Nanobody mutations against a Methanothrix STAS domain protein

The nanobody covers a mostly helical face of a STAS domain protein from an unclassified Methanothrix, where exposed hydrophobic side chains lie among serines and basic residues. The structures and every change in binding below are computational predictions, with no measurement to confirm them.

Target sequence: MDIRESILGDVTVISISGRIDLTSVGELEARLNKAIDVSSMIVIDLEETAYISSSGLRVLLAGLKRLGRQNGHMRLAAPQLMVRNVLEISGLCNLFSIQRNLKEALDSLQAVGKIS

Starting nanobody: QVQLVESGGGLAKPGGSLRLSCVATGTIGSIKFVGWYRQAPGKDRELVAEIVGGRFANYADSVKGRFTISRDDAKNAVYLQMSDLKSEDTAVYYCNILDAEPVGRVVFMDDYWGQGTRVTVSS

The predicted pose of the binder on its target:
Amino acid sequence: MDIRESILGDVTVISISGRIDLTSVGELEARLNKAIDVSSMIVIDLEETAYISSSGLRVLLAGLKRLGRQNGHMRLAAPQLMVRNVLEISGLCNLFSIQRNLKEALDSLQAVGKIS
Amino acid sequence: QVQLVESGGGLAKPGGSLRLSCVATGTIGSIKFVGWYRQAPGKDRELVAEIVGGRFANYADSVKGRFTISRDDAKNAVYLQMSDLKSEDTAVYYCNILDAEPVGRVVFMDDYWGQGTRVTVSS
Repeated sequence: MDIRESILGDVTVISISGRIDLTSVGELEARLNKAIDVSSMIVIDLEETAYISSSGLRVLLAGLKRLGRQNGHMRLAAPQLMVRNVLEISGLCNLFSIQRNLKEALDSLQAVGKIS
Repeated sequence: QVQLVESGGGLAKPGGSLRLSCVATGTIGSIKFVGWYRQAPGKDRELVAEIVGGRFANYADSVKGRFTISRDDAKNAVYLQMSDLKSEDTAVYYCNILDAEPVGRVVFMDDYWGQGTRVTVSS
């Protein structure tokens, strides 16, 4: 698993390549928590994410809850078929804001940022 | 108030079997994950087995083929059948239930943990 972080205006983009599983989820949790410490607008870019375990989903859900408590926002961008299927099986599709690609995720946060 | 009560831990010999039980009291919302975790002395807590979305079971590689997770919705219970126990299975085992549901634009999430039940496999 490889995690890359980009700052685009007020938005922090966390791009994840490979598999999010028990061996890698600790790094994701640490990086996401640090990003939430300093940003209320987070995009998780899943375009290159081949797989996500339930431990990975729990980290994302905890981040979503934390952002909600501080009036922040999270977007999941570009989940591929396998990751999208896991989100559906887990019953989490209706909890996350899922966008087709990174551009749409960023556009949706620009509108919210101007309001808050 | 939801509480998770674990039982079934104890001392076992290598090659032996134990069955862990976890009974939830109170009302639980929309369950997303149900699972068993363990923490050996000096190690981080790790996933042992889980059920995702009510029917899809996942296992840690170290326990595949030896452990089976199950749930009984009528009894509000989760089980871990452990077989072919090894000394490396020695740990405190924790039951976990995570529920989550949207209310308007906000997600309410509750992450329930039991107090743990100790399993010791003597070498």

Numbering runs sequentially along each chain, not by an antibody scheme. Mutations are always in the binder, and each mutant is compared with the working design, the best one so far.

The first mutant combines K32I, E50L and D111T. The binder's Lys32 hydrogen-bonds to the backbone of target Gly91 and rests on Leu92, while its Glu50 bonds to target Ser54 and its Asp111 forms a salt bridge with target Arg58. Predicted affinity decreases sharply. No reliable binding mode emerges, perhaps because so many polar links go at once.

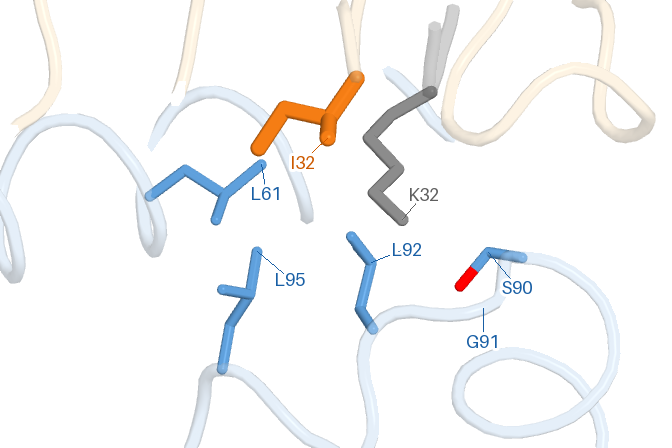
K32I near target Gly91, Leu92 and Leu95, with the old side chain gray, the new one orange and target residues blue. In every panel, a dashed line is a polar contact in that particular model; the discussion ignores those that don't recur across predictions.

Next come A100V, R105F and D111S in CDR3. Ala100 and Arg105 only graze the target's Leu95 and His73, respectively, and Asp111 pairs with its Arg58. This mutant scores far below the starting design. The model cannot place it confidently, so the cause stays open.

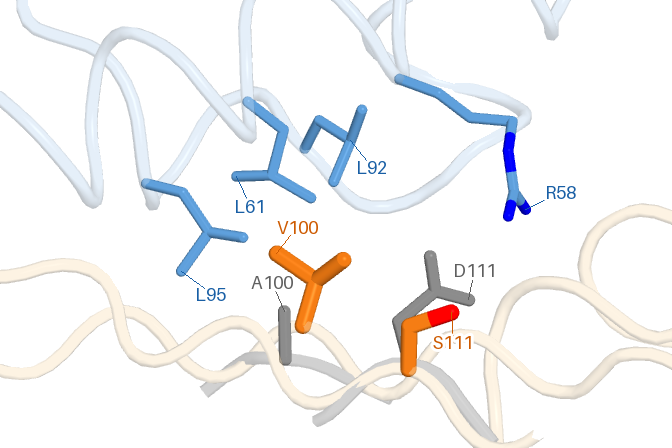
A100V and D111S laid onto the earlier pose, near target Arg58, Leu61 and Leu95.

F33T, N96S and L98F all change neighbors of target Arg58. Phe33 lies against it and against target Ser54 and Leu57, Asn96 hydrogen-bonds to it, and Leu98 leans on it. The combination is predicted to weaken binding greatly. The pose is uncertain, plausibly because the arginine's surroundings are disrupted.

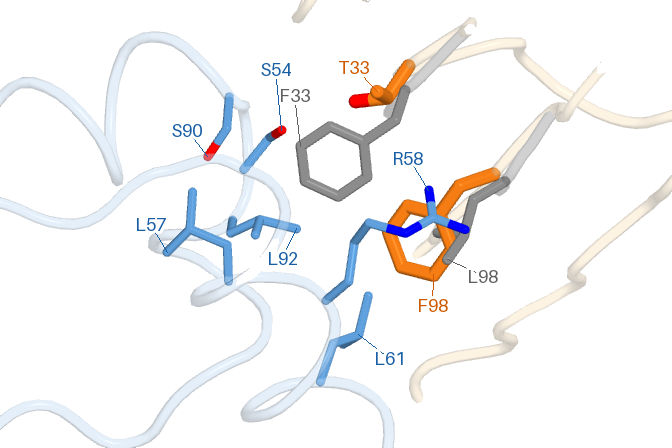
F33T and L98F laid onto the earlier pose, near target Ser54, Leu57 and Arg58.

N58D changes a CDR2 asparagine with no steady target contact. Predicted affinity increases greatly, making this the working design. The new aspartate hydrogen-bonds to target Ser54, including its backbone, and binder Glu50 gains a salt bridge to target Arg58. Ser54 sits at the start of a helix, where free backbone NH groups probably welcome a carboxylate.

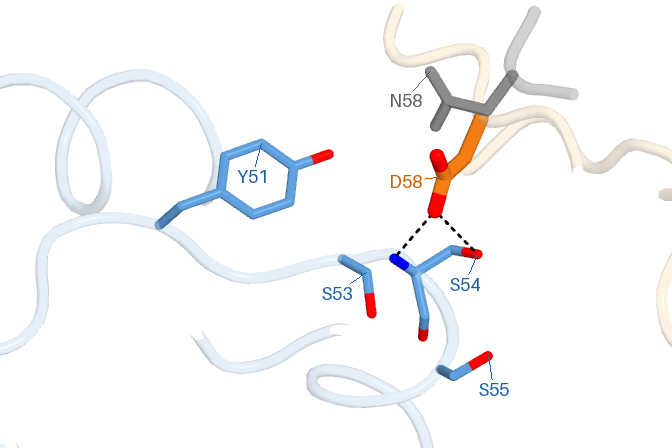
N58D beside target Tyr51, Ser53 and Ser54.

P102Y and V107L alter CDR3, where Pro102 touches target Leu95 and Val107 touches target Leu64. The pair scores above the working design and is carried forward. Tyr102 adds a hydrogen bond to the Leu95 backbone, and Leu107 reaches target Leu61, Leu64 and Lys65. The larger side chains likely cover this leucine patch better, though their contributions cannot be separated.

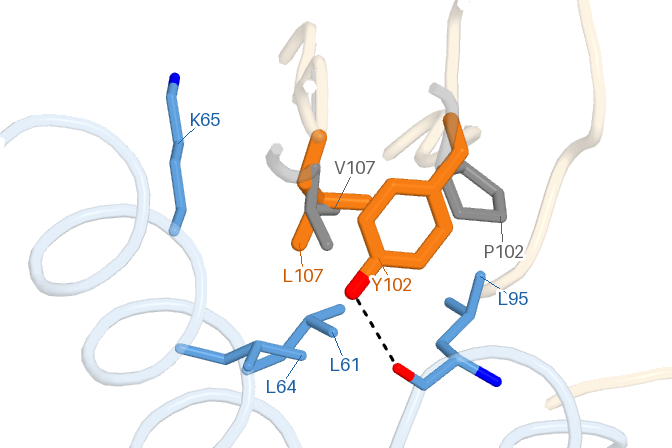
V107L and P102Y with target Leu61, Leu64, Lys65 and Leu95.

I28V and G53R change an isoleucine with no steady contact and a glycine that brushes target Ser90. Predicted affinity decreases. Arg53 bonds to the backbone of target Ile89, but binder Glu50 loses its salt bridge and binder Phe56 loses packing, which may outweigh the gain.

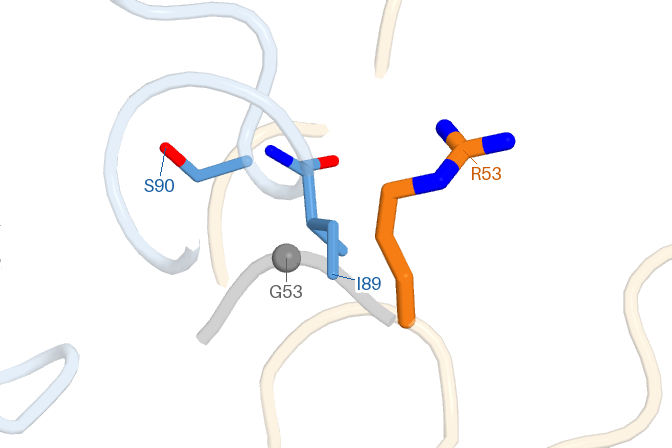
G53R near target Ile89 and Ser90, with the old binder laid onto the new pose.

G53R is then made alone, replacing the same glycine beside target Ser90. It scores below the working design. The arginine rests on Ser90, while binder Phe56 leaves target Leu57 and binder Asp58 loses packing on target Ser54, suggesting that CDR2 shifts to accommodate it.

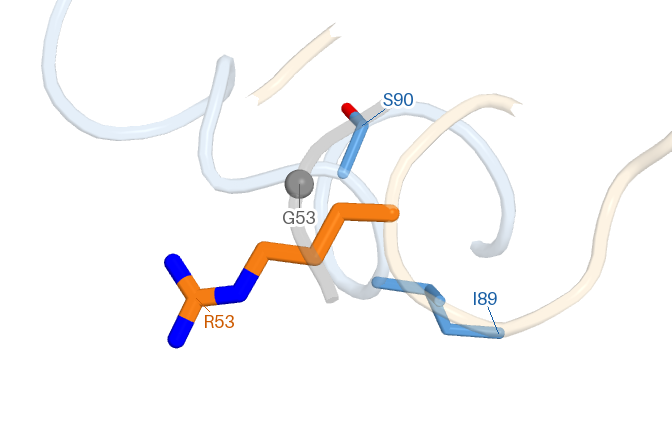
G53R with target Ile89 and Ser90.

K32I comes with V34M in CDR1. Lys32 now lies on target Leu92 and Leu95, its earlier hydrogen bond gone, and Val34 has no steady contact. The pair is predicted to strengthen binding, and both are kept. Ile32 stays on Leu92, and binder Phe33 gains contact with target Ser54. An uncharged side chain may suit the leucine better, or Met34, which stays off the target, may help indirectly.

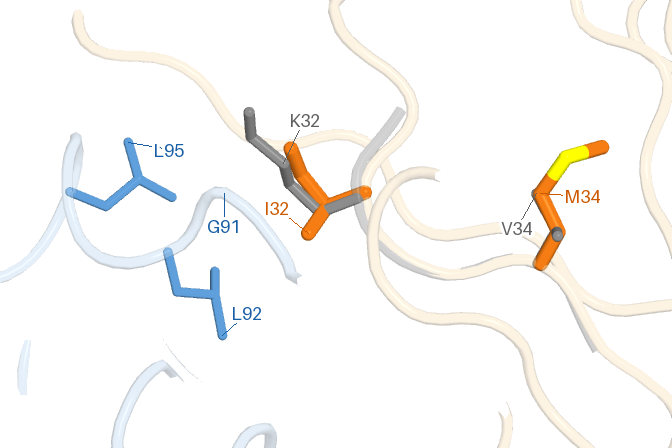
K32I and V34M near target Gly91, Leu92 and Leu95.

On this background, G53R again replaces the glycine that grazes target Ser90. Predicted affinity decreases. The arginine hardly reaches the target, and binder Arg55 and Phe56 both lose target Ile89, so it seems to unsettle its neighbors for little return.

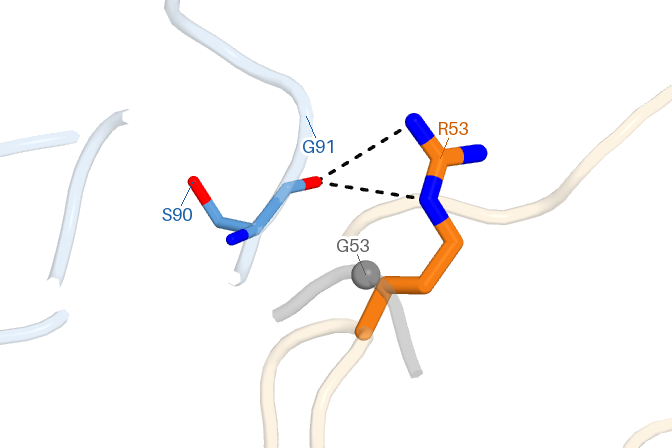
G53R near target Ser90 and Gly91.

V52L and Y102I follow. Val52 contacts target Ser54, Ser90 and Leu92, while Tyr102 packs against target Leu95 and bonds to its backbone. The mutant scores far below the working design. Leu52 still finds target Leu57 and Ser90, but Ile102 makes no steady contact, so losing the tyrosine is the likelier cause.

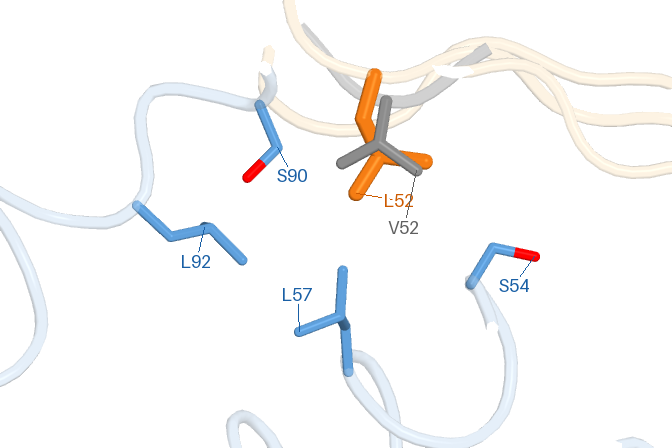
V52L among target Ser54, Leu57, Ser90 and Leu92.

V52L, G53R and R55G reshape CDR2 together. Val52 has the contacts just described, Gly53 skims target Ser90, and Arg55 lies on target Ile89. Predicted affinity increases, and all three enter the working design. Leu52 touches target Ser54 and Ser90, Arg53 bonds to the Ser90 backbone, and binder Phe56 moves onto target Tyr51 and Met82. Gly55 makes no steady contact, but removing the nearby arginine may relieve crowding or charge repulsion, which would explain why G53R fares differently here.

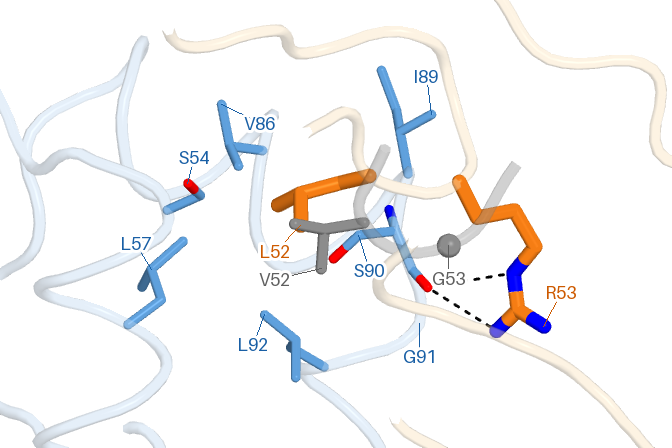
V52L and G53R with target Ser54, Ile89, Ser90 and Leu92.

G54R is paired with D58N. Gly54 just reaches target Ile89, whereas Asp58 bonds to target Tyr51 and the Ser54 backbone and rests on Ser53. Together they are predicted to weaken binding substantially. Arg54 gains Ile89, but Asn58 keeps only a glancing contact with Tyr51, and binder Glu50 loses its salt bridge. This looks like the N58D gain undone, although the added arginine may contribute.

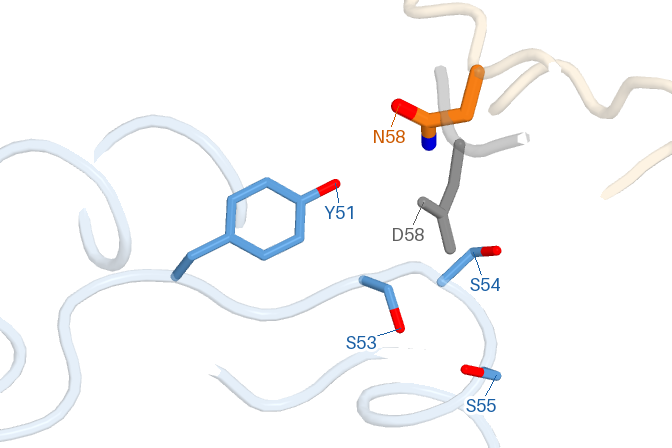
D58N beside target Tyr51, Ser53 and Ser54.

I32H and M109E replace an isoleucine on target Leu92 and a methionine spanning target Leu61, Ala62 and Lys65. Predicted affinity is essentially unchanged, so the working design stands. His32 keeps Leu92, and Glu109 forms a salt bridge with Lys65 that perhaps offsets the lost hydrophobic packing.

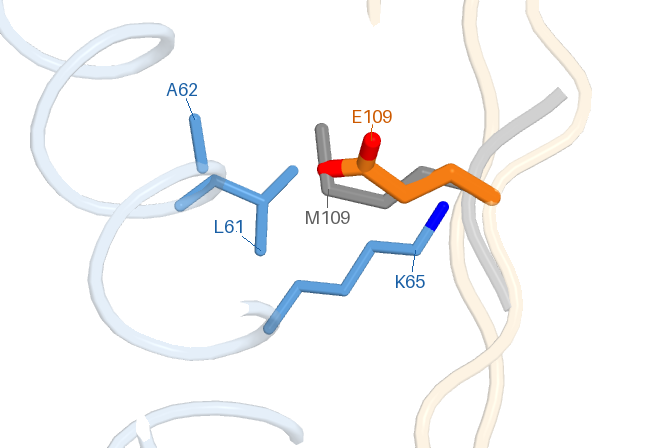
M109E with target Leu61, Ala62 and Lys65.

F33V and N96S change a ring that spans target Ser54, Leu57, Arg58 and Leu92 and an amide bonded to that arginine. The mutant scores well below the working design. Val33 retains only Arg58, and Ser96 scarcely reaches it. Both replacements appear too short.

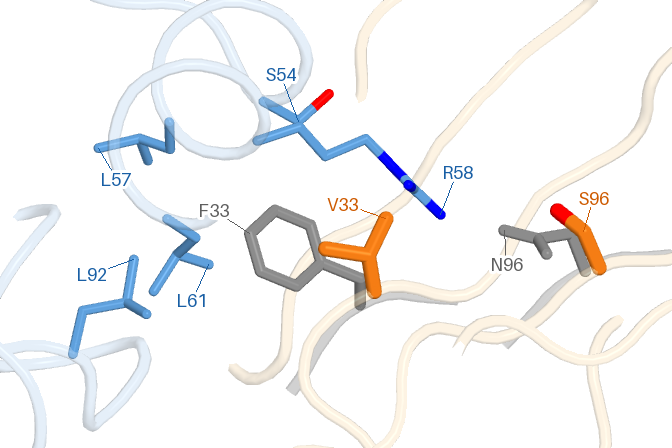
F33V and N96S near target Ser54, Leu57, Arg58 and Leu92.

F33V alone removes that same ring and leaves binder Asn96 in place. Predicted affinity again decreases sharply. Valine touches target Ser54 and Arg58 but misses Leu57 and Leu92, and binder Arg53 loses its hydrogen bond. The phenylalanine probably fills the center of the interface and helps position CDR2.

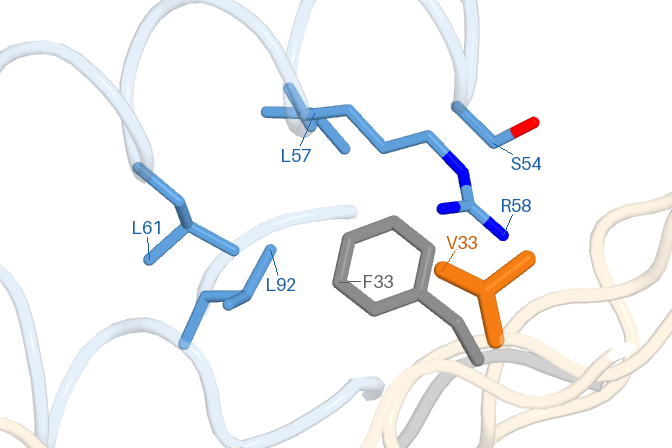
F33V among target Ser54, Leu57, Arg58 and Leu92.

D58F replaces the aspartate that engages target Tyr51, Ser53 and Ser54. It scores about level with the working design and is not adopted. The ring packs against the same residues, while binder Phe56 shifts toward target Ile89. Packing can apparently substitute for hydrogen bonds here, so holding this stretch may matter more than carrying a charge.

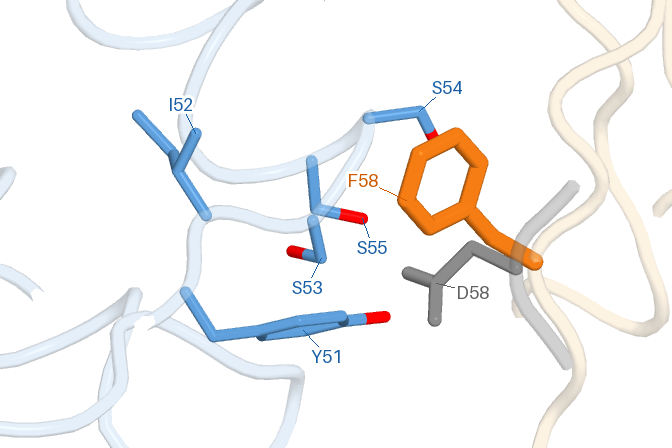
D58F with target Tyr51, Ser53 and Ser54.

D111I replaces the aspartate paired with target Arg58. Predicted affinity holds roughly steady, and the working design stays. Isoleucine only grazes the arginine, so this salt bridge seems dispensable, at least with binder Glu50 and Asn96 available.

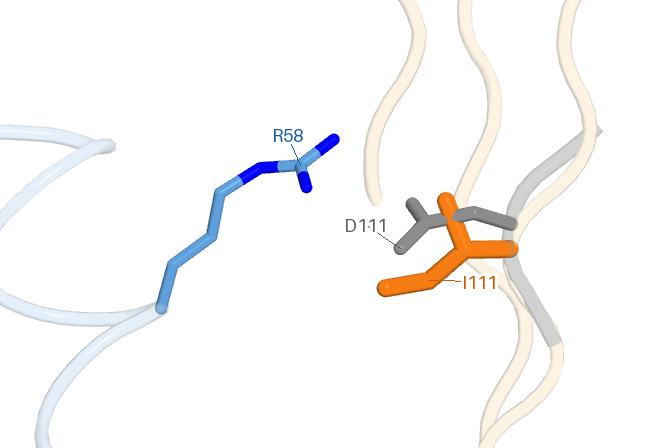
D111I beside target Arg58.

F56I and Y102W change a phenylalanine on target Tyr51, Ser53, Met82 and Val86 and the tyrosine on target Leu95. The pair is predicted to weaken binding. Trp102 preserves the backbone hydrogen bond and adds target Leu64, whereas Ile56 keeps only Val86, making the lost ring at 56 the likelier explanation.

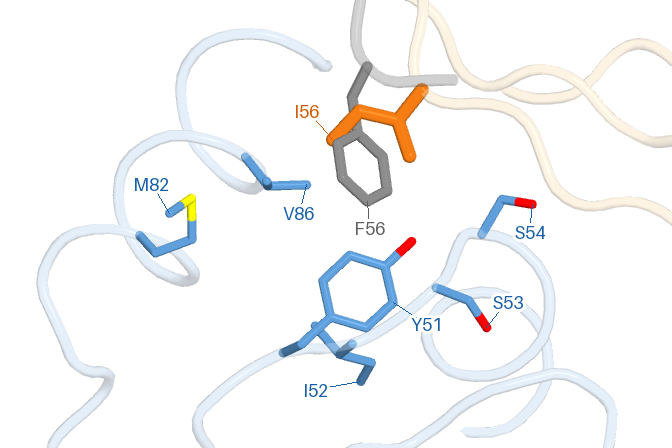
F56I near target Tyr51, Ser53, Met82 and Val86.

The best design overall carries K32I, V34M, V52L, G53R, R55G, N58D, P102Y and V107L. It scores far above the starting nanobody and has a confidently modelled interface.

Final sequence: QVQLVESGGGLAKPGGSLRLSCVATGTIGSIIFMGWYRQAPGKDRELVAEILRGGFADYADSVKGRFTISRDDAKNAVYLQMSDLKSEDTAVYYCNILDAEYVGRVLFMDDYWGQGTRVTVSS

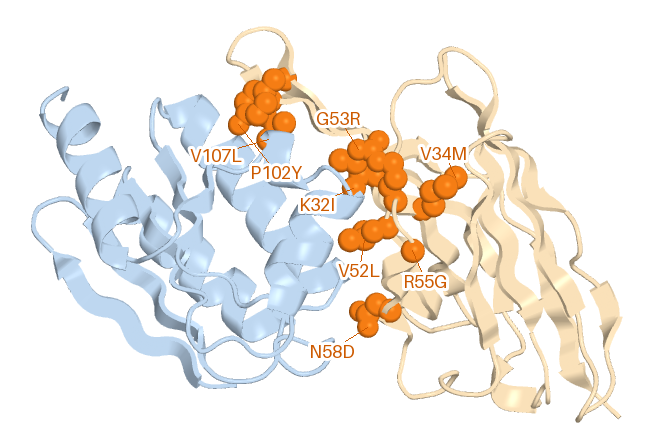
The final complex, with the target pale blue, the binder pale orange and side chains that differ from the start as orange spheres.

For this target, the predictions favor a large aromatic at binder position 33, over target Leu57, Arg58 and Leu92, with binder Glu50 and Asn96 as polar partners for the arginine. Binder position 58 should engage the target's Tyr51 to Ser54 stretch, which aspartate and phenylalanine do about equally well. Evidence from combined mutations also favors phenylalanine at 56, tyrosine at 102 and leucine at 107, the latter two covering the target's leucine patch. Binder positions 32, 109 and 111 appear more tolerant. The changes to avoid are shrinking the rings at 33, 56 or 102, returning 58 to asparagine, and placing arginine at 53 without the accompanying changes at 52 and 55.